# An antibody Fv against a Janibacter anti-sigma factor antagonist

Our target is an anti-sigma factor antagonist from Janibacter: MALTISTSNSNGAVVVHCTGEIDVSTASQLRDAVQQVILGGSRSVAIDMTGVSFMDSTGLGVVVGRLKTLRREGGTLTIAATAERVRRVFEITGLDKVFVLYRDPADAARAAAETTG

Our starting binder is an antibody Fv: VH: EVQLVQSGAEVKKPGASVKVSCKASGYTFTFLVIHWVRQAPGQGLEWIGGIFREVQLTYYRRKFQGRVTMTADTSTSTVYMELSSLRSEDTAVYYCARLNLLTKDIIFGLKYWGQGTLVTVSS VL: DVQVTQSPSSLSASVGDRVTITCRSSQSHNKDGGKLLVSWYLHKPGKAPQLLIYDNSIRASGVPDRFSGSGSGTDFTLTISSLQPEDFATYYCLQTLGTGMTFGQGTKVEIK

The predicted pose of the binder on its target:
């Protein structure tokens, strides 16, 4: 399945919008998109996964790696997701206590900006 | 093939501590999420807690909070469970078990189990 | 902690019988809307537990299709449609809510 990524600025954060599936064949697209946002100087980042129907452990690895990079730089990463299967990946690992999962990307963006700020 | 290999049996006196190791082998692991489960003689399975190595995140059952510590060695795919202030009722076989966070499909269950470690607490 | 009631605690059955084991939880969601997930395990003396069913109803790889899981909310069921000689064991449900896990008390399935 293809993955489509776009970025926008919302509520004081950069939002990385994902649509499709995040797996071994597509996860590098997410990694690279978030890395470019960080290299561009942004430290308040939200990943909008509300358009994501499936995520495997490769996708989880990208999210954890980008979190570590942002934390090292004093930044914040938040996540919005709505598919129950996607949210379960974060819940069973406890990463929902690290990221605080939102259902609305605007809320995730606002939270990222407020925490970094 | 994923294997979990645990340290050997231990005999301890009440009030002592025990540290059981669990080494995951067979793959280079992106993630290691290990849960610990015990079974006392004549009893059912009892969850103790777990650890997510990559973020050093621990989760303990309330009953064990304050007596259990789980740690991970990031260089060796080994996690440890230490239980302190041992009592006779802590005599049990202790298992480590792994969430399957490998490729393709995430299995929301404990698929891979260690062989078990008998811990005996007696005077 | 989630409280779990598994029933029956034991049962006697013959090869070929249909066996039903139930697992009930004190809650179905955490405060963030995360849902309770159930997995089922077979445990024989001297061996590690074996995963049968995860995500309420999905059979693990290599598990015969006579094993099925069902249920939602707080009530979950493991069914063995036609009991085989190798199925005499103790069965446990495991209820997962976030990272927290609670085993049922177990159901020992014995030869009649």
């Amino acid at each position: 399945m293809a993955l489509t990524i776009s970025t926008s600025n919302s509520n004081g954060a950069v939002v990385v919008h994902c649509t499709g599936e995040i797996d071994v064949s597509t996860a590098s697209q997410l990694r690279d998109a978030v890395q470019q946002v960080i290299l561009g100087g942004s430290r308040s980042v939200a990943i909008d996964m509300t358009g994501v129907s499936f995520m495997d452990s490769t996708g989880l690895g990208v999210v954890v790696g980008r979190l570590k990079t942002l934390r090292r730089e004093g930044g914040t990463l938040t996540i919005a997701a709505t598919a129950e299967r996607v949210r379960r990946v974060f819940e069973i690992t406890g990463l929902d206590k690290v990221f605080v999962l939102y259902r609305d990307p605007a809320d995730a963006a606002r939270a990222a900006a407020e925490t970094t700020g | 093939e994923v294997q979990l290999v645990q340290s050997g049996a231990e005999v301890k006196k009440p009030g002592a501590s025990v540290k059981v190791s669990c080494k995951a082998s067979g793959y280079t692991f992106t993630f290691l999420v290990i849960h610990w489960v015990r079974q006392a003689p004549g009893q059912g399975l009892e969850w103790i807690g777990g650890i997510f190595r990559e973020v050093q995140l621990t989760y303990y059952r309330r009953k064990f909070q304050g007596r259990v510590t789980m740690t991970a060695d990031t260089s060796t795919s080994t996690v440890y469970m230490e239980l302190s202030s041992l009592r006779s009722e802590d005599t049990a076989v202790y298992y480590c078990a792994r969430l399957n966070l490998l490729t393709k499909d995430i299995i929301f269950g404990l698929k891979y189990w260690g062989q078990g470690t008998l811990v005996t607490v007696s005077s | 902690d989630v409280q779990v009631t598994q029933s029956p605690s034991s049962l006697s059955a013959s090869v070929g019988d249909r066996v039903t084991i139930t697992c009930r939880s004190s809650q179905s969601h955490n405060k963030d809307g995360g849902k309770l997930l159930v997995s089922w395990y077979l445990h024989k003396p001297g061996k590690a537990p074996q995963l049968l069913i995860y995500d309420n109803s999905i059979r693990a790889s290599g598990v015969p299709d006579r094993f099925s899981g069902s249920g939602s909310g707080t009530d979950f069921t493991l069914t063995i449609s036609s009991l085989q000689p190798e199925d005499f064991a103790t069965y446990y449900c495991l209820q997962t809510l976030g990272t927290g896990m609670t085993f049922g008390q177990g159901t020992k399935v014995e030869i009649k």

Binder residues carry HC or LC, for heavy or light chain, and all others belong to the target. Numbering runs sequentially along each chain, not by an antibody scheme.

Picture the site as a largely helical surface, with hydrophobic residues such as Val64, Ile92 and Leu95 alongside Thr93. The HC loops cover this patch and reach a target loop at Asp56, while the LC meets the charged Glu84 and Arg88. Every structure and outcome here is computed, with nothing measured at the bench. Each step edits the best design so far, which we call the parent sequence.

## The LC loops and the Glu84 helix

We begin with HC Ile106Pro and LC Gly34Ala/Gly98Ser. The design ranks lower, so the parent sequence stays. LC Ala34 meets Glu91 and LC Ser98 hydrogen-bonds to Asp96, but HC Pro106 gives up the isoleucine's packing against Asp56 and Val89. That loss may outweigh the gains, though the whole binder also shifts, blurring the cause.

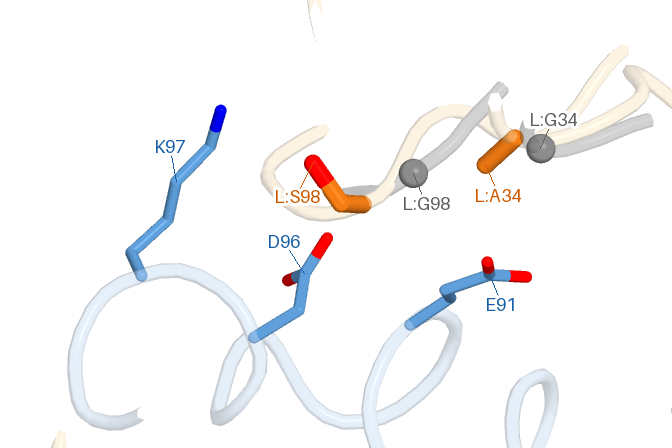
LC Gly34Ala/Gly98Ser near Glu91, Asp96 and Lys97, with old side chains gray, new ones orange and target residues blue. The close-ups each come from a single predicted structure, whose polar contacts are dashed; the text goes by what most predictions agree on, which may be fewer bonds.

Next comes LC Lys31Pro/Gly34Val, which is predicted to bind more tightly and is carried forward. Where glycine only grazed Glu91, LC Val34 rests against Glu84 and Arg88, plausibly using the carbon stems of those charged side chains. LC position 31 has no lasting contact before or after, so any help from proline is presumably through loop shape. Elsewhere, LC Asp32 gains a salt bridge to Arg87 as LC Asp55 loses one to Arg88.

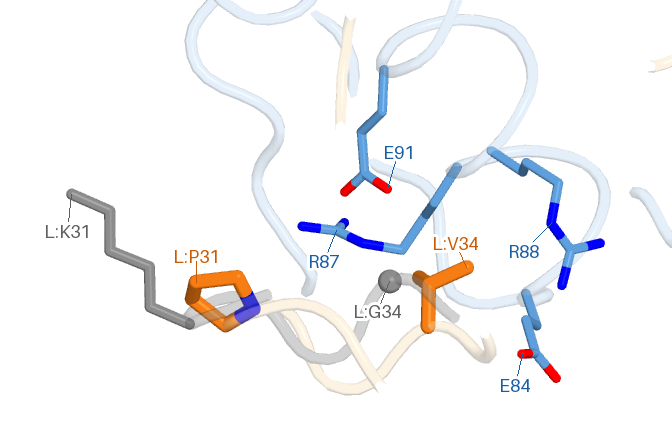
LC Lys31Pro/Gly34Val with Glu84, Arg87, Arg88 and Glu91, the old binder overlaid on the new pose.

Now take HC Leu102Tyr with LC Gly98Leu. The pair is predicted to be strongly deleterious, and we drop it. LC Leu98 adds packing against Glu91 and Asp96, but backbone hydrogen bonds vanish between HC position 102 and Ser57, and between LC Lys35 and Glu84. Either bulkier residue could be unsettling the loops.

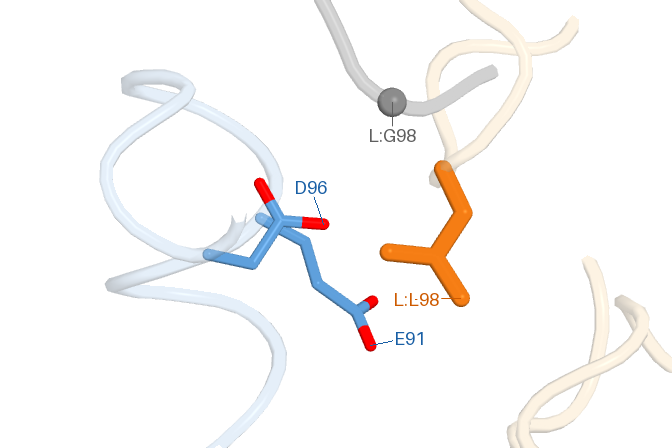
LC Gly98Leu beside Glu91 and Asp96.

## The HC loops and the Val64 helix

Our next step combines HC Phe31Val/Val55Leu/Ile106Leu with LC Lys35Ser. It ranks higher and becomes the parent sequence. HC Leu55 trades Leu95 for Val64 and Val98, and HC Phe52 also reaches Val64. Meanwhile, HC Val31 covers less of the target than phenylalanine did, and HC Leu106 and LC Ser35 lose their predecessors' contacts. Better filling around Val64 may pay for those losses, but no edit is tested alone.

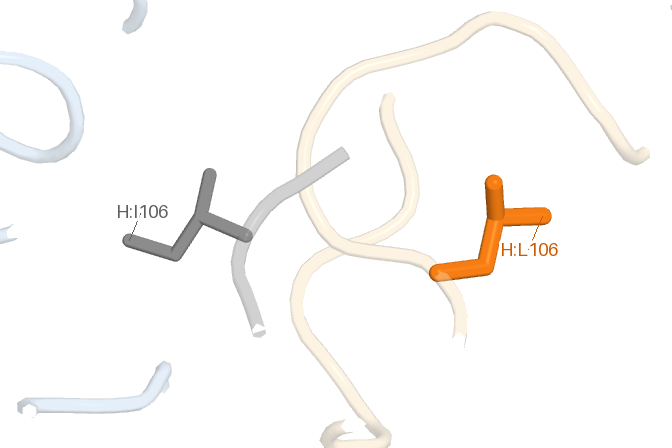
HC Ile106Leu, with the old binder overlaid on the new pose and no target residue near enough to draw.

With HC Glu54Asp and LC Gly98Tyr, the Fv is predicted to bind more weakly, so neither is kept. HC Asp54 preserves the backbone hydrogen bond to Lys68. LC Tyr98 leans on Glu91, while its neighbor LC Thr99 loses its packing against Thr93. These small exchanges do not clearly explain the decline.

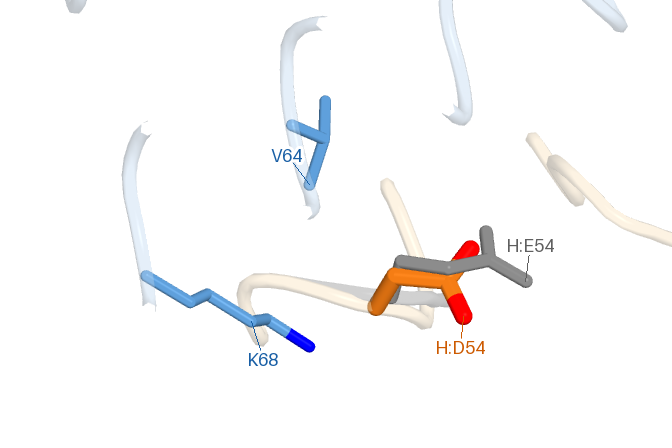
HC Glu54Asp near Val64 and Lys68.

What about HC Leu55Ile/Tyr59Arg with LC Leu37Ser? This design ranks far lower and is set aside. HC Tyr59 had lain against Thr93 and hydrogen-bonded to its backbone; arginine does neither, and brings a positive charge close to Lys97. HC Ile55 touches Lys68 instead of Val64 and Val98, and LC Ser37 swaps packing against Arg88 for a hydrogen bond. Lost nonpolar contact and charge repulsion are both plausible causes.

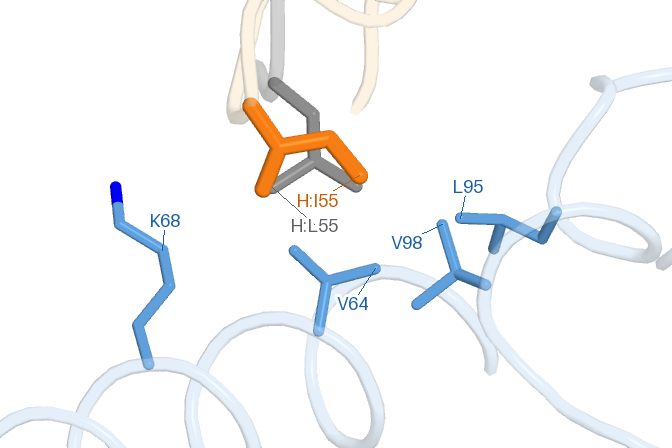
HC Leu55Ile among Val64, Lys68, Leu95 and Val98.

## CDR-H3 and the LC rim

We turn to HC Leu102Gly/Lys104Arg with LC Asn30Ser. The combination is predicted to be beneficial, and all three edits enter the parent sequence. HC Lys104 simply lay against Phe54. Arginine keeps that contact, forms salt bridges with Glu21 and Asp23, touches Met1 and makes a backbone hydrogen bond with Asp56. Its broad, positive tip suits this acidic patch, and HC Gly102 may give the loop freedom to settle there. LC Ser30 also adds a hydrogen bond to Glu91, so the credit stays with the group.

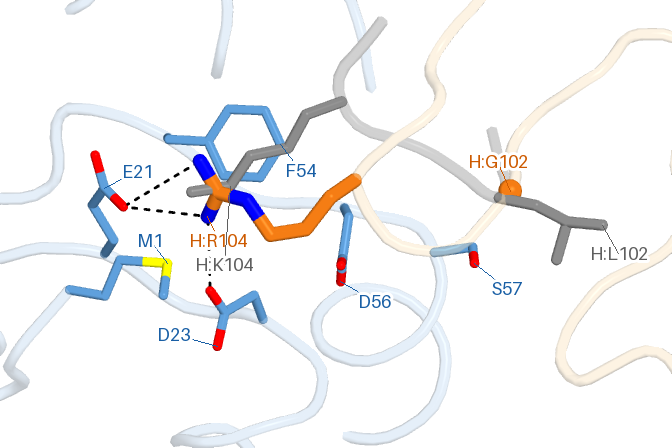
HC Leu102Gly/Lys104Arg with Met1, Glu21, Asp23, Phe54, Asp56 and Ser57.

The following step, HC Glu54Phe/Leu101Ile with LC Val34Ser/Thr99Gln, is predicted to bind much more weakly and is discarded. HC Phe54 reaches Val64 but loses the backbone bond to Lys68, whereas HC Ile101 retains the one to Ser57. LC Ser34 exchanges valine's packing for a hydrogen bond to Glu91. LC Gln99 bonds to Asp96 and the Glu91 backbone, yet HC Tyr59 lets go of Thr93. The new polar contacts apparently cannot replace what is lost.

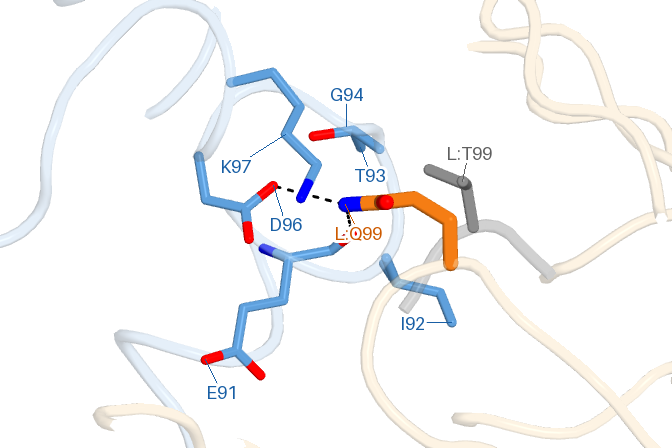
LC Thr99Gln near Glu91, Thr93, Gly94 and Asp96.

Consider HC Leu106Val with LC Ser35Ile/Leu37Phe/Gly98Arg. It ranks about level, leaving the parent sequence in place. HC Val106 still sits against Phe54 and Asp56, LC Phe37 extends to Ile92, and LC Ile35 forfeits serine's hydrogen bonds to Glu84 and Arg88. LC Arg98 pairs with Asp96 but also approaches the like-charged Lys97. Gains and losses may simply cancel.

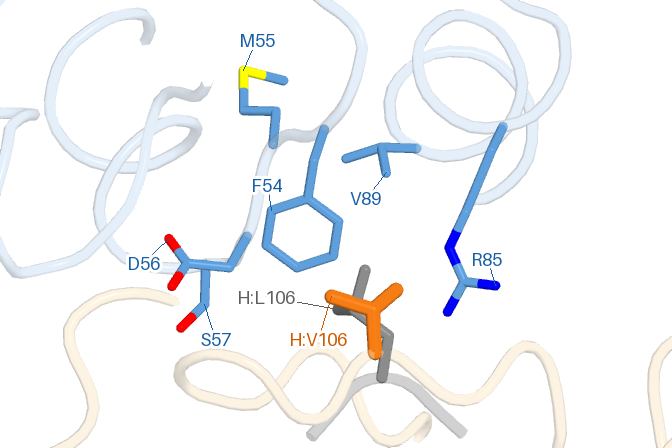
HC Leu106Val near Phe54, Asp56, Arg85 and Val89.

HC Thr103Gly/Asp105Glu is predicted to be neutral and is not adopted. HC Gly103 loses threonine's contact with Val24, and HC Arg104 loosens somewhat, perhaps offset by a bond between the backbones of HC Leu101 and Ser57. Neither acid at HC position 105 holds a lasting contact here.

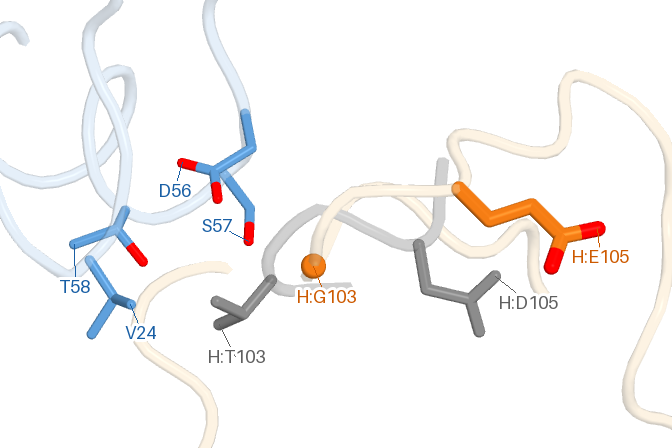
HC Thr103Gly/Asp105Glu with Val24, Asp56, Ser57 and Thr58.

## The patch around Ile92 and Leu95

Now we try HC Val31Ser/Leu55Asp/Leu99Ile/Phe108Tyr. Predicted binding is far weaker, and the parent sequence stands. HC Asp55 gains a salt bridge to Lys68 but abandons Val64 and Val98, and a charge is probably costly beside those nonpolar residues. HC Phe52 also leaves Val64, and HC Tyr59 loses its bond to Thr93. HC Ser31 only brushes Ser57, while HC Ile99 and HC Tyr108 keep their predecessors' partners.

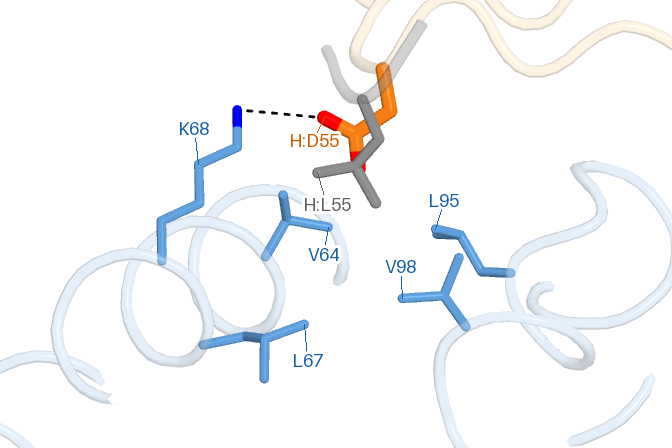
HC Leu55Asp among Val64, Leu67, Lys68, Leu95 and Val98.

For HC Thr30Ser/Phe52Met/Leu99Ile with LC Gly33Asn, the ranking hardly moves, and nothing is carried forward. HC Met52 keeps Leu95 but not Val64 or Thr93, while HC Ser30 and LC Asn33 remain peripheral. HC Ile99 again meets Ile92, and its presence here suggests that it did not by itself cause the previous step's fall.

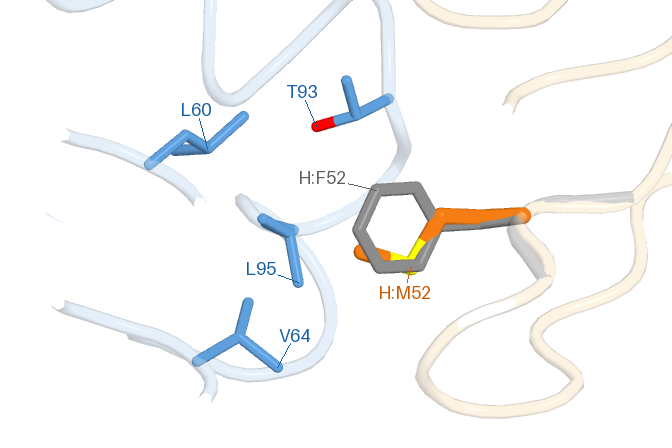
HC Phe52Met near Leu60, Val64, Thr93 and Leu95.

## The LC around Glu91

LC Asp32Asn/Thr99Ser is predicted to bind about as tightly as the parent sequence, which we retain. LC Asn32 gives up the Arg87 salt bridge, but replaces a like-charge encounter with Glu91 by hydrogen bonds to Glu91 and Asp96. LC Ser99 bonds to Lys97 and the Glu91 backbone, where threonine only skimmed the surface. Such bonds compete with water, which may limit their worth.

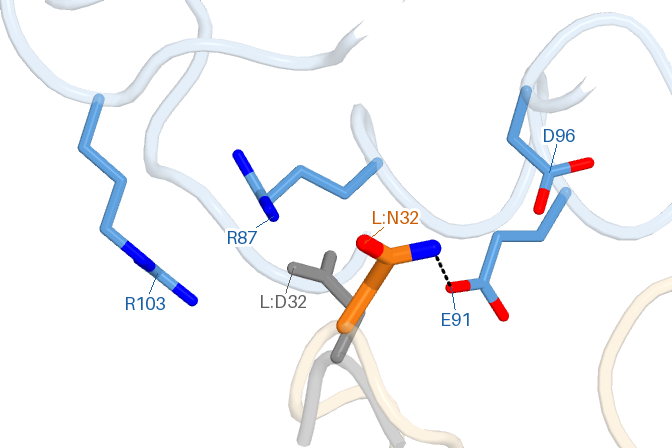
LC Asp32Asn with Arg87, Glu91, Asp96 and Arg103.

Then comes LC Thr96Val/Thr99Ser, whose predicted effect is neutral, so the parent sequence is unchanged. LC Val96 touches Ile92 just as the similarly shaped threonine did. LC Ser99 makes the same new bonds as before, again without evident benefit.

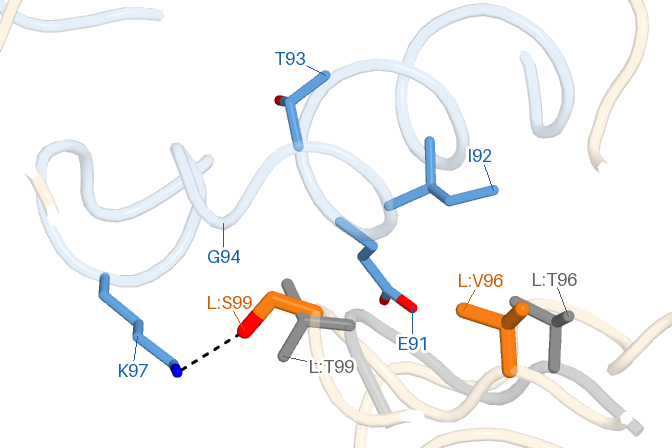
LC Thr96Val/Thr99Ser near Glu91, Ile92 and Lys97.

## The interface as a whole

The best design carries HC Phe31Val/Val55Leu/Leu102Gly/Lys104Arg/Ile106Leu and LC Asn30Ser/Lys31Pro/Gly34Val/Lys35Ser. It ranks far higher than the start, and its interface is predicted with confidence.

Here is its sequence: VH: EVQLVQSGAEVKKPGASVKVSCKASGYTFTVLVIHWVRQAPGQGLEWIGGIFRELQLTYYRRKFQGRVTMTADTSTSTVYMELSSLRSEDTAVYYCARLNLGTRDLIFGLKYWGQGTLVTVSS VL: DVQVTQSPSSLSASVGDRVTITCRSSQSHSPDGVSLLVSWYLHKPGKAPQLLIYDNSIRASGVPDRFSGSGSGTDFTLTISSLQPEDFATYYCLQTLGTGMTFGQGTKVEIK

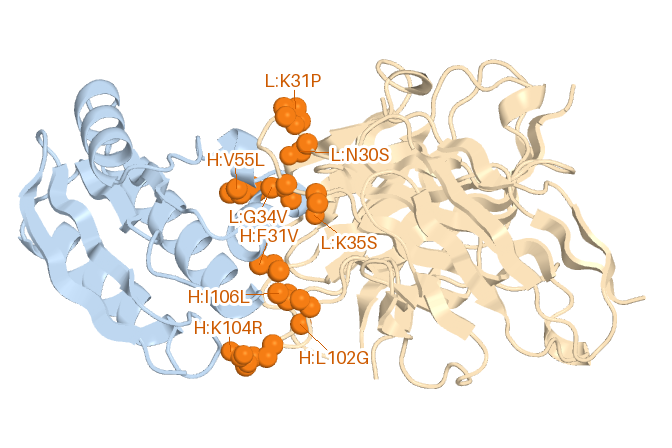
The final complex, with the target pale blue, the binder pale orange and side chains that differ from the start as orange spheres.

So what does this target want? Because the edits came in groups, each preference is an inference. At the center, the predictions favor nonpolar cover: HC Leu55 against Val64 and Val98, HC Phe52 or methionine against Leu95, and HC Leu99 and HC Phe108 against Ile92. They also favor HC Tyr59 bonded to the Thr93 backbone, since every step that loses this bond ranks far lower.

At the edges, they favor HC Arg104 facing Glu21 and Asp23, with a flexible HC Gly102 and an aliphatic residue at HC position 106. Along Glu84, Arg88 and Glu91, they favor a compact, nonpolar LC Val34, with hydrogen bonds from LC Ser30 and LC Ser35.

They disfavor combinations containing HC Asp55, HC Ile55, HC Arg59, HC Tyr102, HC Pro106 or LC Ser34, and no step that replaces HC Glu54 or LC Gly98 ranks higher. Above all, the predictions argue against giving up established packing just to gain a hydrogen bond or salt bridge.